The target is a bacterial DUF4242 domain-containing protein, and the sequence used here may be a single domain of it.

Target sequence: MPKYIIEREIPGAGSLSQQDLQAISQKSCSILNSMGPRIQWLESYVTDDKVYCVYIAPDEATIRAHAEQGDFPANCVSQVRSVIDPTTAE

Starting minibinder, 90 residues: MSKKERRILRRIIRNLKRYEKYSKRAERKVKKRGRMSPDEEVMLFILKIYYRLYSREIRKYRKSDAYVKEIRKLLRELRKSIRILERYLN

The predicted pose of the binder on its target:
Amino acid sequence: MPKYIIEREIPGAGSLSQQDLQAISQKSCSILNSMGPRIQWLESYVTDDKVYCVYIAPDEATIRAHAEQGDFPANCVSQVRSVIDPTTAE
Amino acid sequence: MSKKERRILRRIIRNLKRYEKYSKRAERKVKKRGRMSPDEEVMLFILKIYYRLYSREIRKYRKSDAYVKEIRKLLRELRKSIRILERYLN
């Protein structure tokens, strides 16, 4: 099943406390459990003003439908075509 | 004000306008039903986090700025929606 990276512009995201991040994560897991196995949240990277979220989902439409349910607005959705790391050079 | 700062403030405005749309839709559904759904409880929780985040974020900018004034207006509307929705929590 394809992997997607979602970019979300959330000014000030980098100042969210660890407590806020924990609460957001708990609620995100609750939403995803109610949606069933068609979408899986892997991880998110929080920067100063952007959050990069990684999902496994069947298509981009499923990703965008999830975002419309009152989650963070999705500014850009990109399908992962390849993953590389130092072992790729071997 | 820098070009980057104007971009950040405009993004906050867009995000808050989207949240206003979601919260007003939720208000109508919750009032008709008489109670919160699980999805609406999660949305309310997220709205409260962003209310605090953006309230804090705009303190970095001059109160006289036109974008800051718009953001304060949008935050007041969001707070009203949050208070209405909170009436239906168990």
């Amino acid at each position: 099943m394809p992997k997607y990276i979602i970019e979300r512009e959330i000014p000030g995201a980098g100042s969210l406390s660890q407590q806020d991040l924990q609460a957001i994560s708990q609620k995100s897991c609750s939403i995803l459990n109610s949606m069933g196995p068609r979408i899986q949240w892997l991880e998110s990277y929080v920067t100063d003003d952007k959050v990069y979220c990684v999902y496994i989902a069947p298509d981009e439409a499923t990703i965008r439908a999830h975002a419309e349910q009152g989650d963070f607005p999705a500014n850009c959705v990109s399908q992962v075509r390849s993953v590389i790391d130092p072992t790729t050079a071997e | 004000m820098s070009k980057k700062e104007r971009r950040i403030l405009r993004r906050i405005i867009r995000n808050l306008k989207r949240y206003e749309k979601y919260s007003k839709r939720a208000e109508r559904k919750v009032k008709k039903r008489g109670r919160m759904s699980p999805d609406e409880e999660v949305m309310l929780f997220i709205l409260k986090i962003y209310y605090r985040l953006y309230s804090r974020e705009i303190r970095k900018y001059r109160k006289s700025d036109a974008y800051v004034k718009e953001i304060r207006k949008l935050l007041r509307e969001l707070r009203k929606s949050i208070r209405i929705l909170e009436r239906y929590l168990n």

The site on the target includes strand residue E9, the loop I10–P11–G12, a helical face carrying D20, A23, I24 and K27, and an acidic patch at E68 and D71. The binder meets it with helices 1 and 2. All structures and effects on binding described here come from computational prediction, not laboratory measurement. Each trial mutates the best design so far, called the reference, and is compared with it.

## Trial 1: Y54P

Binder Y54, in helix 2, rests against target P11. Predicted affinity for Y54P is severely compromised, and the starting design remains the reference. The variant has no reliable bound pose. Proline removes the aromatic ring and probably also distorts the helix.

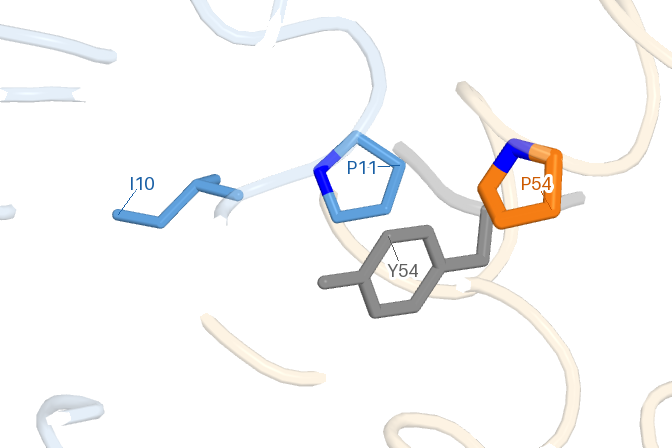
Y54P near target I10 and P11, with the old side chain in gray, the new one in orange and target residues in blue. The close-ups each come from a single predicted structure, whose polar contacts are dashed; some don't hold up in repeat predictions, and the text doesn't count them.

## Trial 2: E57Y

Binder E57, in helix 2, touches target P11 and lies near the like charge of target D49. The binder with E57Y is predicted to be comparable to the reference, so the mutation is not kept. Tyrosine lies against target P11 and G12, but neither this packing nor losing the charge seems to bring a net gain.

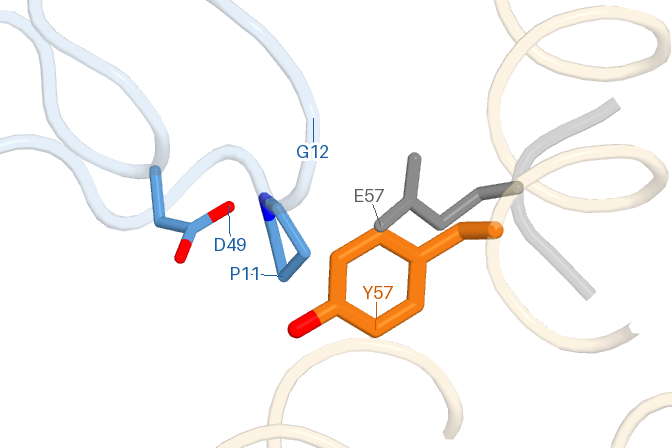
E57Y with target P11, G12 and D49.

## Trial 3: E57N

The same binder glutamate, beside target P11 and D49, becomes asparagine. The computed binding verdict for E57N is steady, and the reference stands. N57 hydrogen-bonds to the backbone of target P11. As this neutral residue also gains nothing, repulsion from D49 is probably a minor cost.

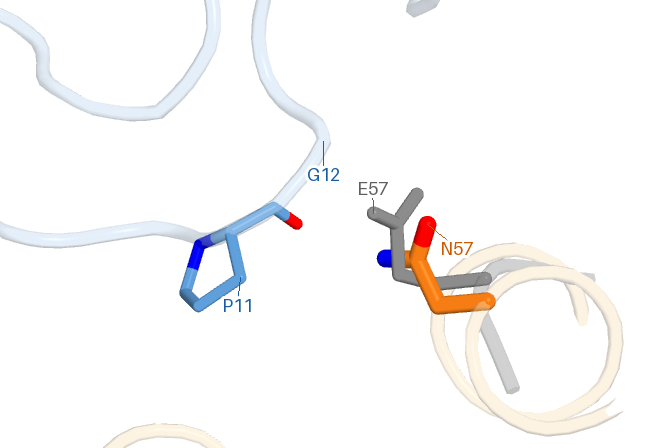
E57N with target P11 and G12.

## Trial 4: Y50R

Binder Y50, in helix 2, packs against target I10 and F72. In the prediction, Y50R appears to impair binding greatly, and it is dropped. The variant cannot be placed on the target with confidence. A charged side chain likely suits these hydrophobic neighbours poorly.

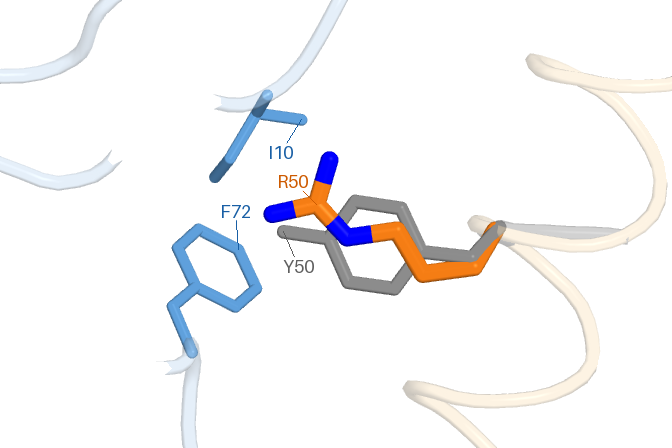
Y50R, laid onto the earlier design's pose, with target I10 and F72.

## Trial 5: R52Y

Binder R52, in helix 2, forms a salt bridge with target D20. Modelled affinity for R52Y is compromised, so arginine stays. The bound arrangement becomes uncertain, plausibly because tyrosine cannot supply the charge pairing that helps position helix 2.

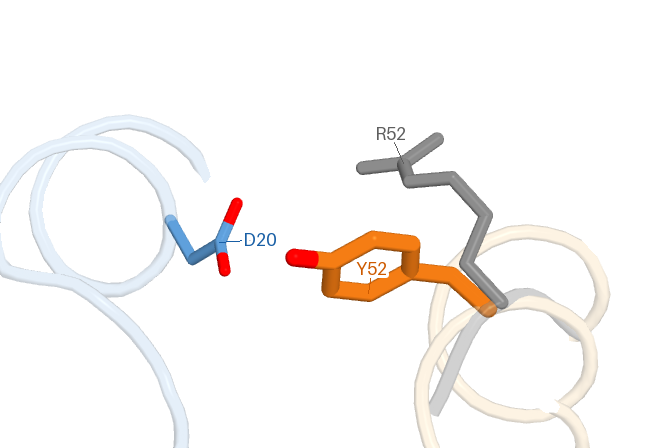
R52Y with target D20.

## Trial 6: Y22R

Binder Y22, in helix 1, hydrogen-bonds to target E68. The binder with Y22R is a stronger predicted hit and becomes the reference. R22 only grazes E68, so direct contact does not explain the gain. Longer-range attraction to the target's acidic patch may contribute.

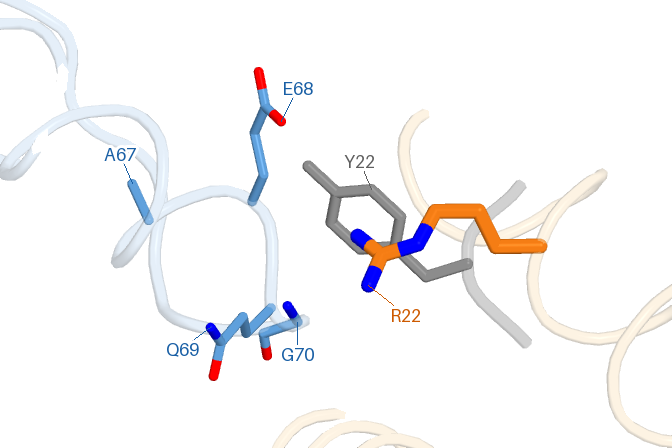
Y22R with target A67, E68, Q69 and G70.

## Trial 7: R11V

Binder R11, in helix 1, lies against target E9 and P11 and forms a salt bridge with E9. Predicted binding holds steady with R11V, which is not kept. Valine retains the packing, while binder R7 and R14 pick up salt bridges to E9, probably compensating for the lost charge. Elsewhere, binder V42, I46 and R56 lose contacts with target I31, F72 and the S15 backbone, respectively.

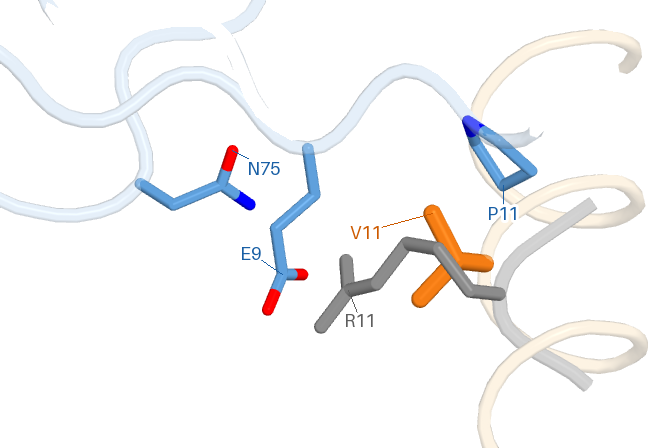
R11V with target E9, P11 and N75.

## Trial 8: V42I

In the current reference, binder V42 in helix 2 touches target I31. V42I appears to have no effect on modelled binding and is set aside. Isoleucine rests on target K27 instead, and binder R56 loses its hydrogen bond to target S15. The extra bulk seems only to shift the packing.

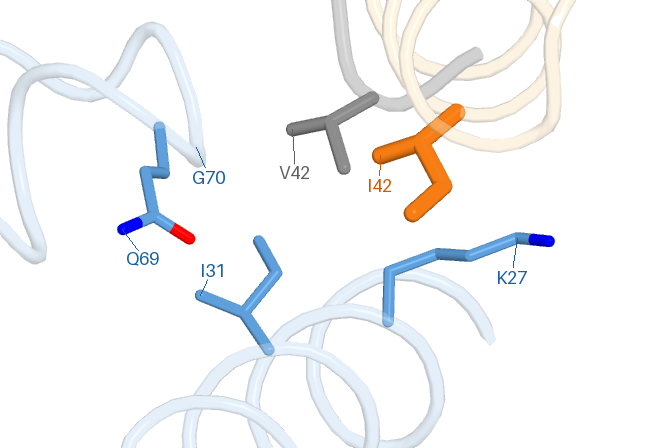
V42I with target K27, I31, Q69 and G70.

## Trial 9: M43N

Binder M43, in helix 2, has no consistent contact with the target. Predicted affinity for M43N is improved, and the mutation joins the reference. N43 hydrogen-bonds to target K27. Binder I46 moves from target F72 onto A23 and I24, while binder V42 leaves target I31 and binder F45 leaves K27. The gain may come from giving the lysine a polar partner, from the repacking, or both.

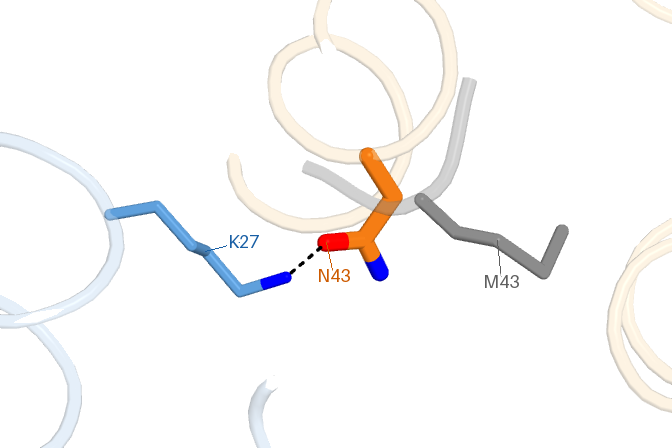
M43N, with the old binder laid onto the new pose, beside target K27.

## Trial 10: Y54L

Binder Y54, still resting on target P11, becomes leucine. The binder with Y54L is a far weaker predicted hit than the reference and is discarded. Leucine scarcely reaches P11, binder Y50 shifts from target I10 to I24, and binder E57 loses target G12. Leucine suits helices, so its failure alongside proline suggests that the tyrosine itself matters. Aromatic rings often stack well on proline.

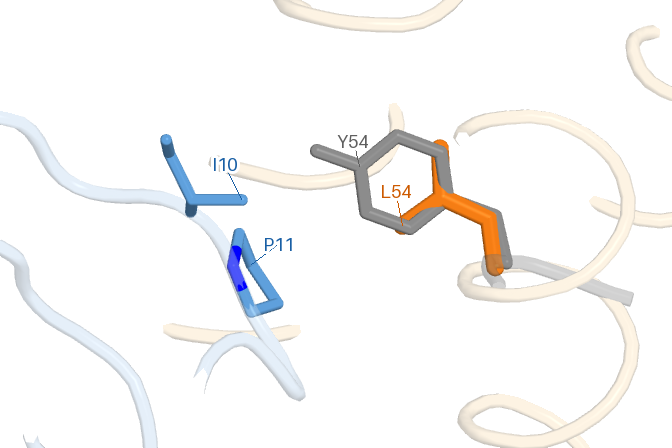
Y54L with target I10 and P11.

## Trial 11: Y50N

Binder Y50 sits against target I10 in this reference. The computed binding verdict for Y50N is much worse, so tyrosine stays. Asparagine makes no lasting contact with the target. Together with Y50R, this suggests a need for a large, mostly nonpolar side chain.

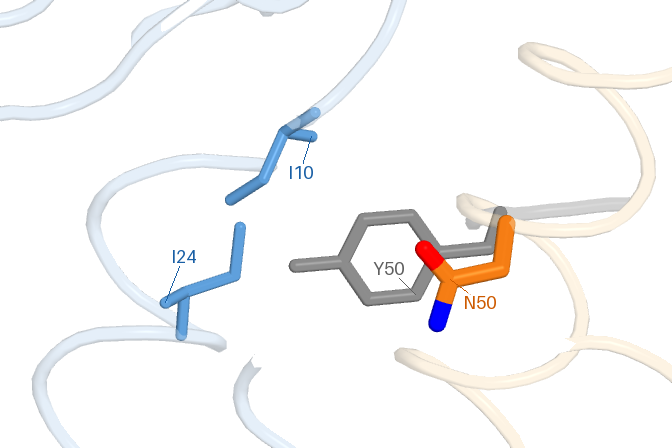
Y50N with target I10 and I24.

## Trial 12: R7K

Binder R7, in helix 1, has no stable target contact in the reference. R7K appears to leave predicted binding unchanged and is not carried forward. Lysine finds no regular partner either, and the conserved charge probably makes the swap easy to tolerate.

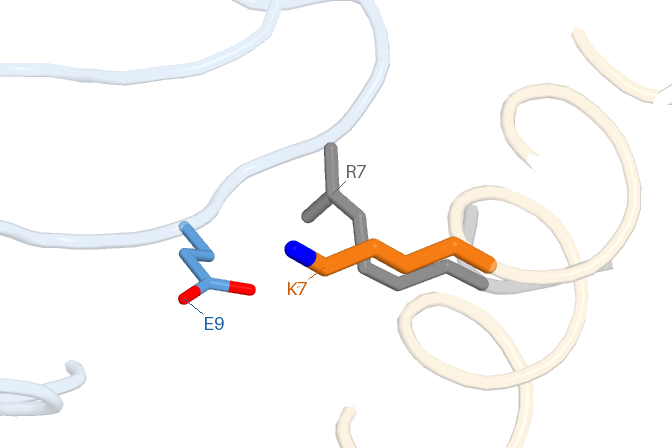
R7K with target E9.

## Trial 13: E57S

Binder E57 now packs against target P11 and G12, still close to target D49. Expected affinity for E57S is compromised, and glutamate is retained. Serine only brushes P11 and G12. Since tyrosine and asparagine are tolerated in an earlier reference, short reach is a likelier cause than lost charge.

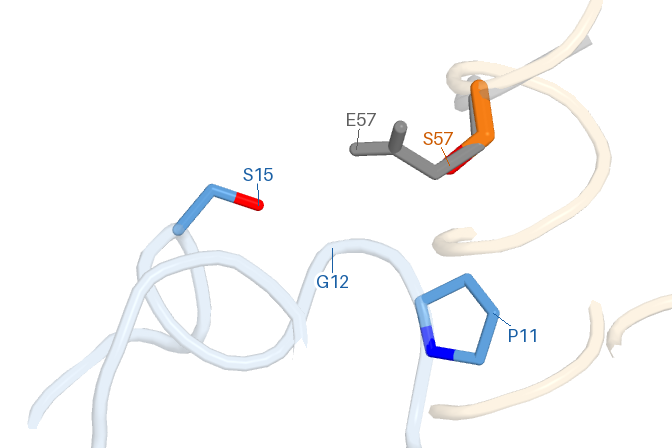
E57S with target P11, G12 and S15.

## Trial 14: V42Q

Binder V42 now leans on target K27. The binder with V42Q is predicted to be a stronger hit and takes over as the reference. Glutamine packs against the same lysine, so the contacts leave the gain unexplained. As isoleucine brings no benefit in an earlier reference, polarity may count for more than bulk beside this charged residue.

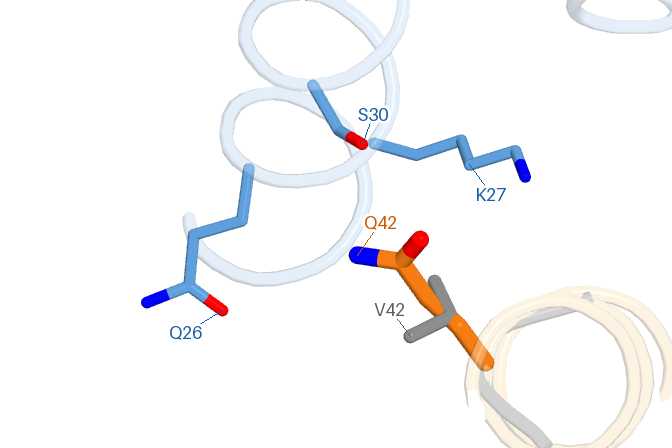
V42Q with target Q26, K27 and S30.

## Trial 15: Y19K

Binder Y19, in helix 1, lies against target D71. The modelled binding verdict for Y19K is improved, and the mutation is kept. Lysine preserves the packing and adds a salt bridge to D71 and a hydrogen bond to its backbone. This charge pairing likely outweighs the contact lost between binder Y50 and target I10.

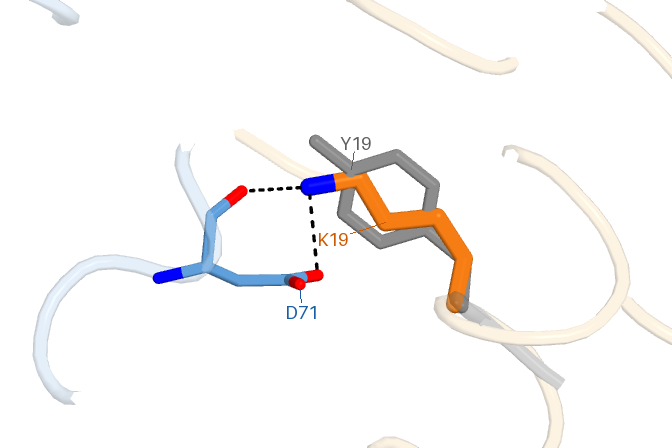
Y19K with target D71.

## Trial 16: R56T

Binder R56, in helix 2, hydrogen-bonds to target S15. R56T appears to have no effect on computed binding, and the reference stands. Threonine makes no persistent target contact, which suggests that the bond to S15 contributes little.

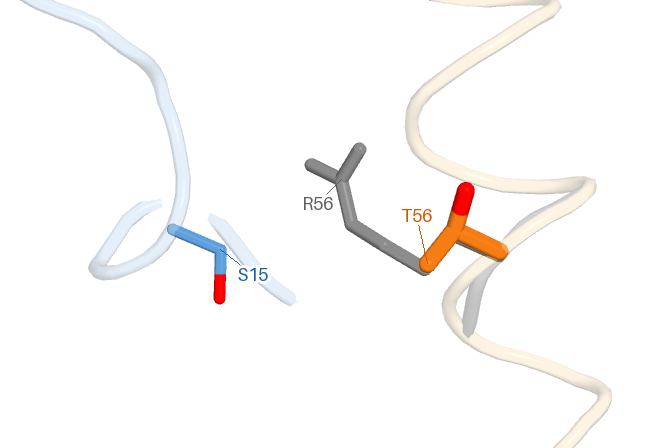
R56T with target S15.

## Trial 17: K48E

Binder K48, in helix 2, has no regular partner on the target. Predicted affinity for K48E is unaltered, so lysine stays. Glutamate has no such partner either, and the position is probably too far from the target for a charge reversal to matter.

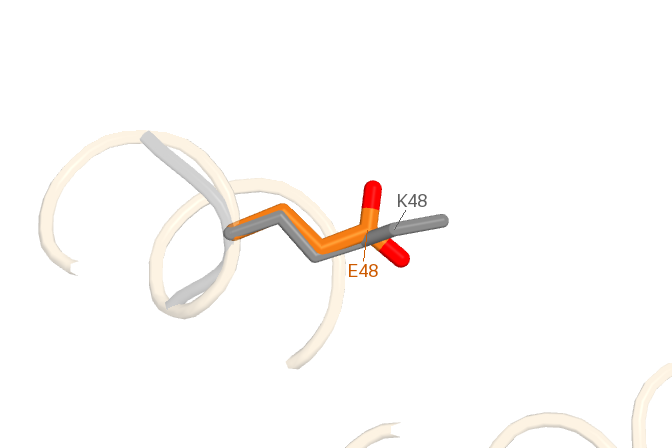
K48E, with no target residue close enough to be drawn.

## Final design

The best design carries Y19K, Y22R, V42Q and M43N. It is predicted to bind far better than the starting design, with a confidently modelled interface.

Final sequence: MSKKERRILRRIIRNLKRKEKRSKRAERKVKKRGRMSPDEEQNLFILKIYYRLYSREIRKYRKSDAYVKEIRKLLRELRKSIRILERYLN

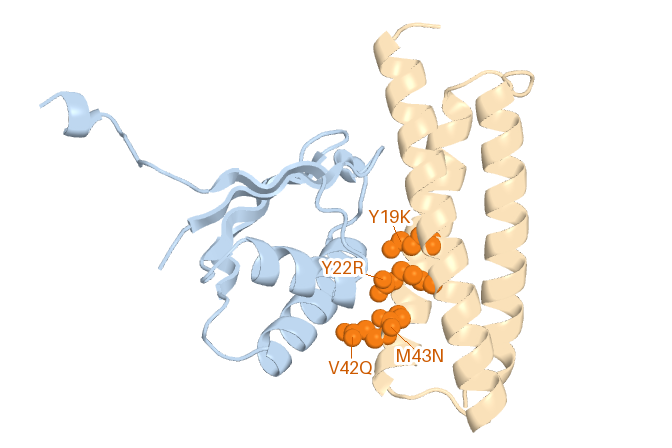
The whole final complex, with the target in pale blue, the binder in pale orange and side chains that differ from the start as orange spheres.

## What the predictions favor

Around target P11, the predictions favor close packing, supplied by binder I8, R11, I12, Y54 and E57, with binder L53 against target G12 and L16. Position 54 does best with its aromatic ring, and position 57 appears to need enough reach to engage the loop. Tyrosine is also favored at binder position 50, although it has no steady target contact in the final model.

Opposite the target's acidic residues, positive side chains are generally preferred. In the final model, binder K19 pairs with target D71, R18 and R22 with target E68 and D71, and R52 with target D20. Binder R7 and R11 pair with target E9, where neighbouring arginines seem able to cover for one another.

Along the target's helical face, the predictions favor amides at binder positions 42 and 43 beside target K27, while hydrophobic binder F45 and I46 cover target A23 and I24. Binder positions 7, 11, 48 and 56 tolerate the substitutions tried. The changes to avoid are proline or leucine at 54, arginine or asparagine at 50, tyrosine at 52 and serine at 57.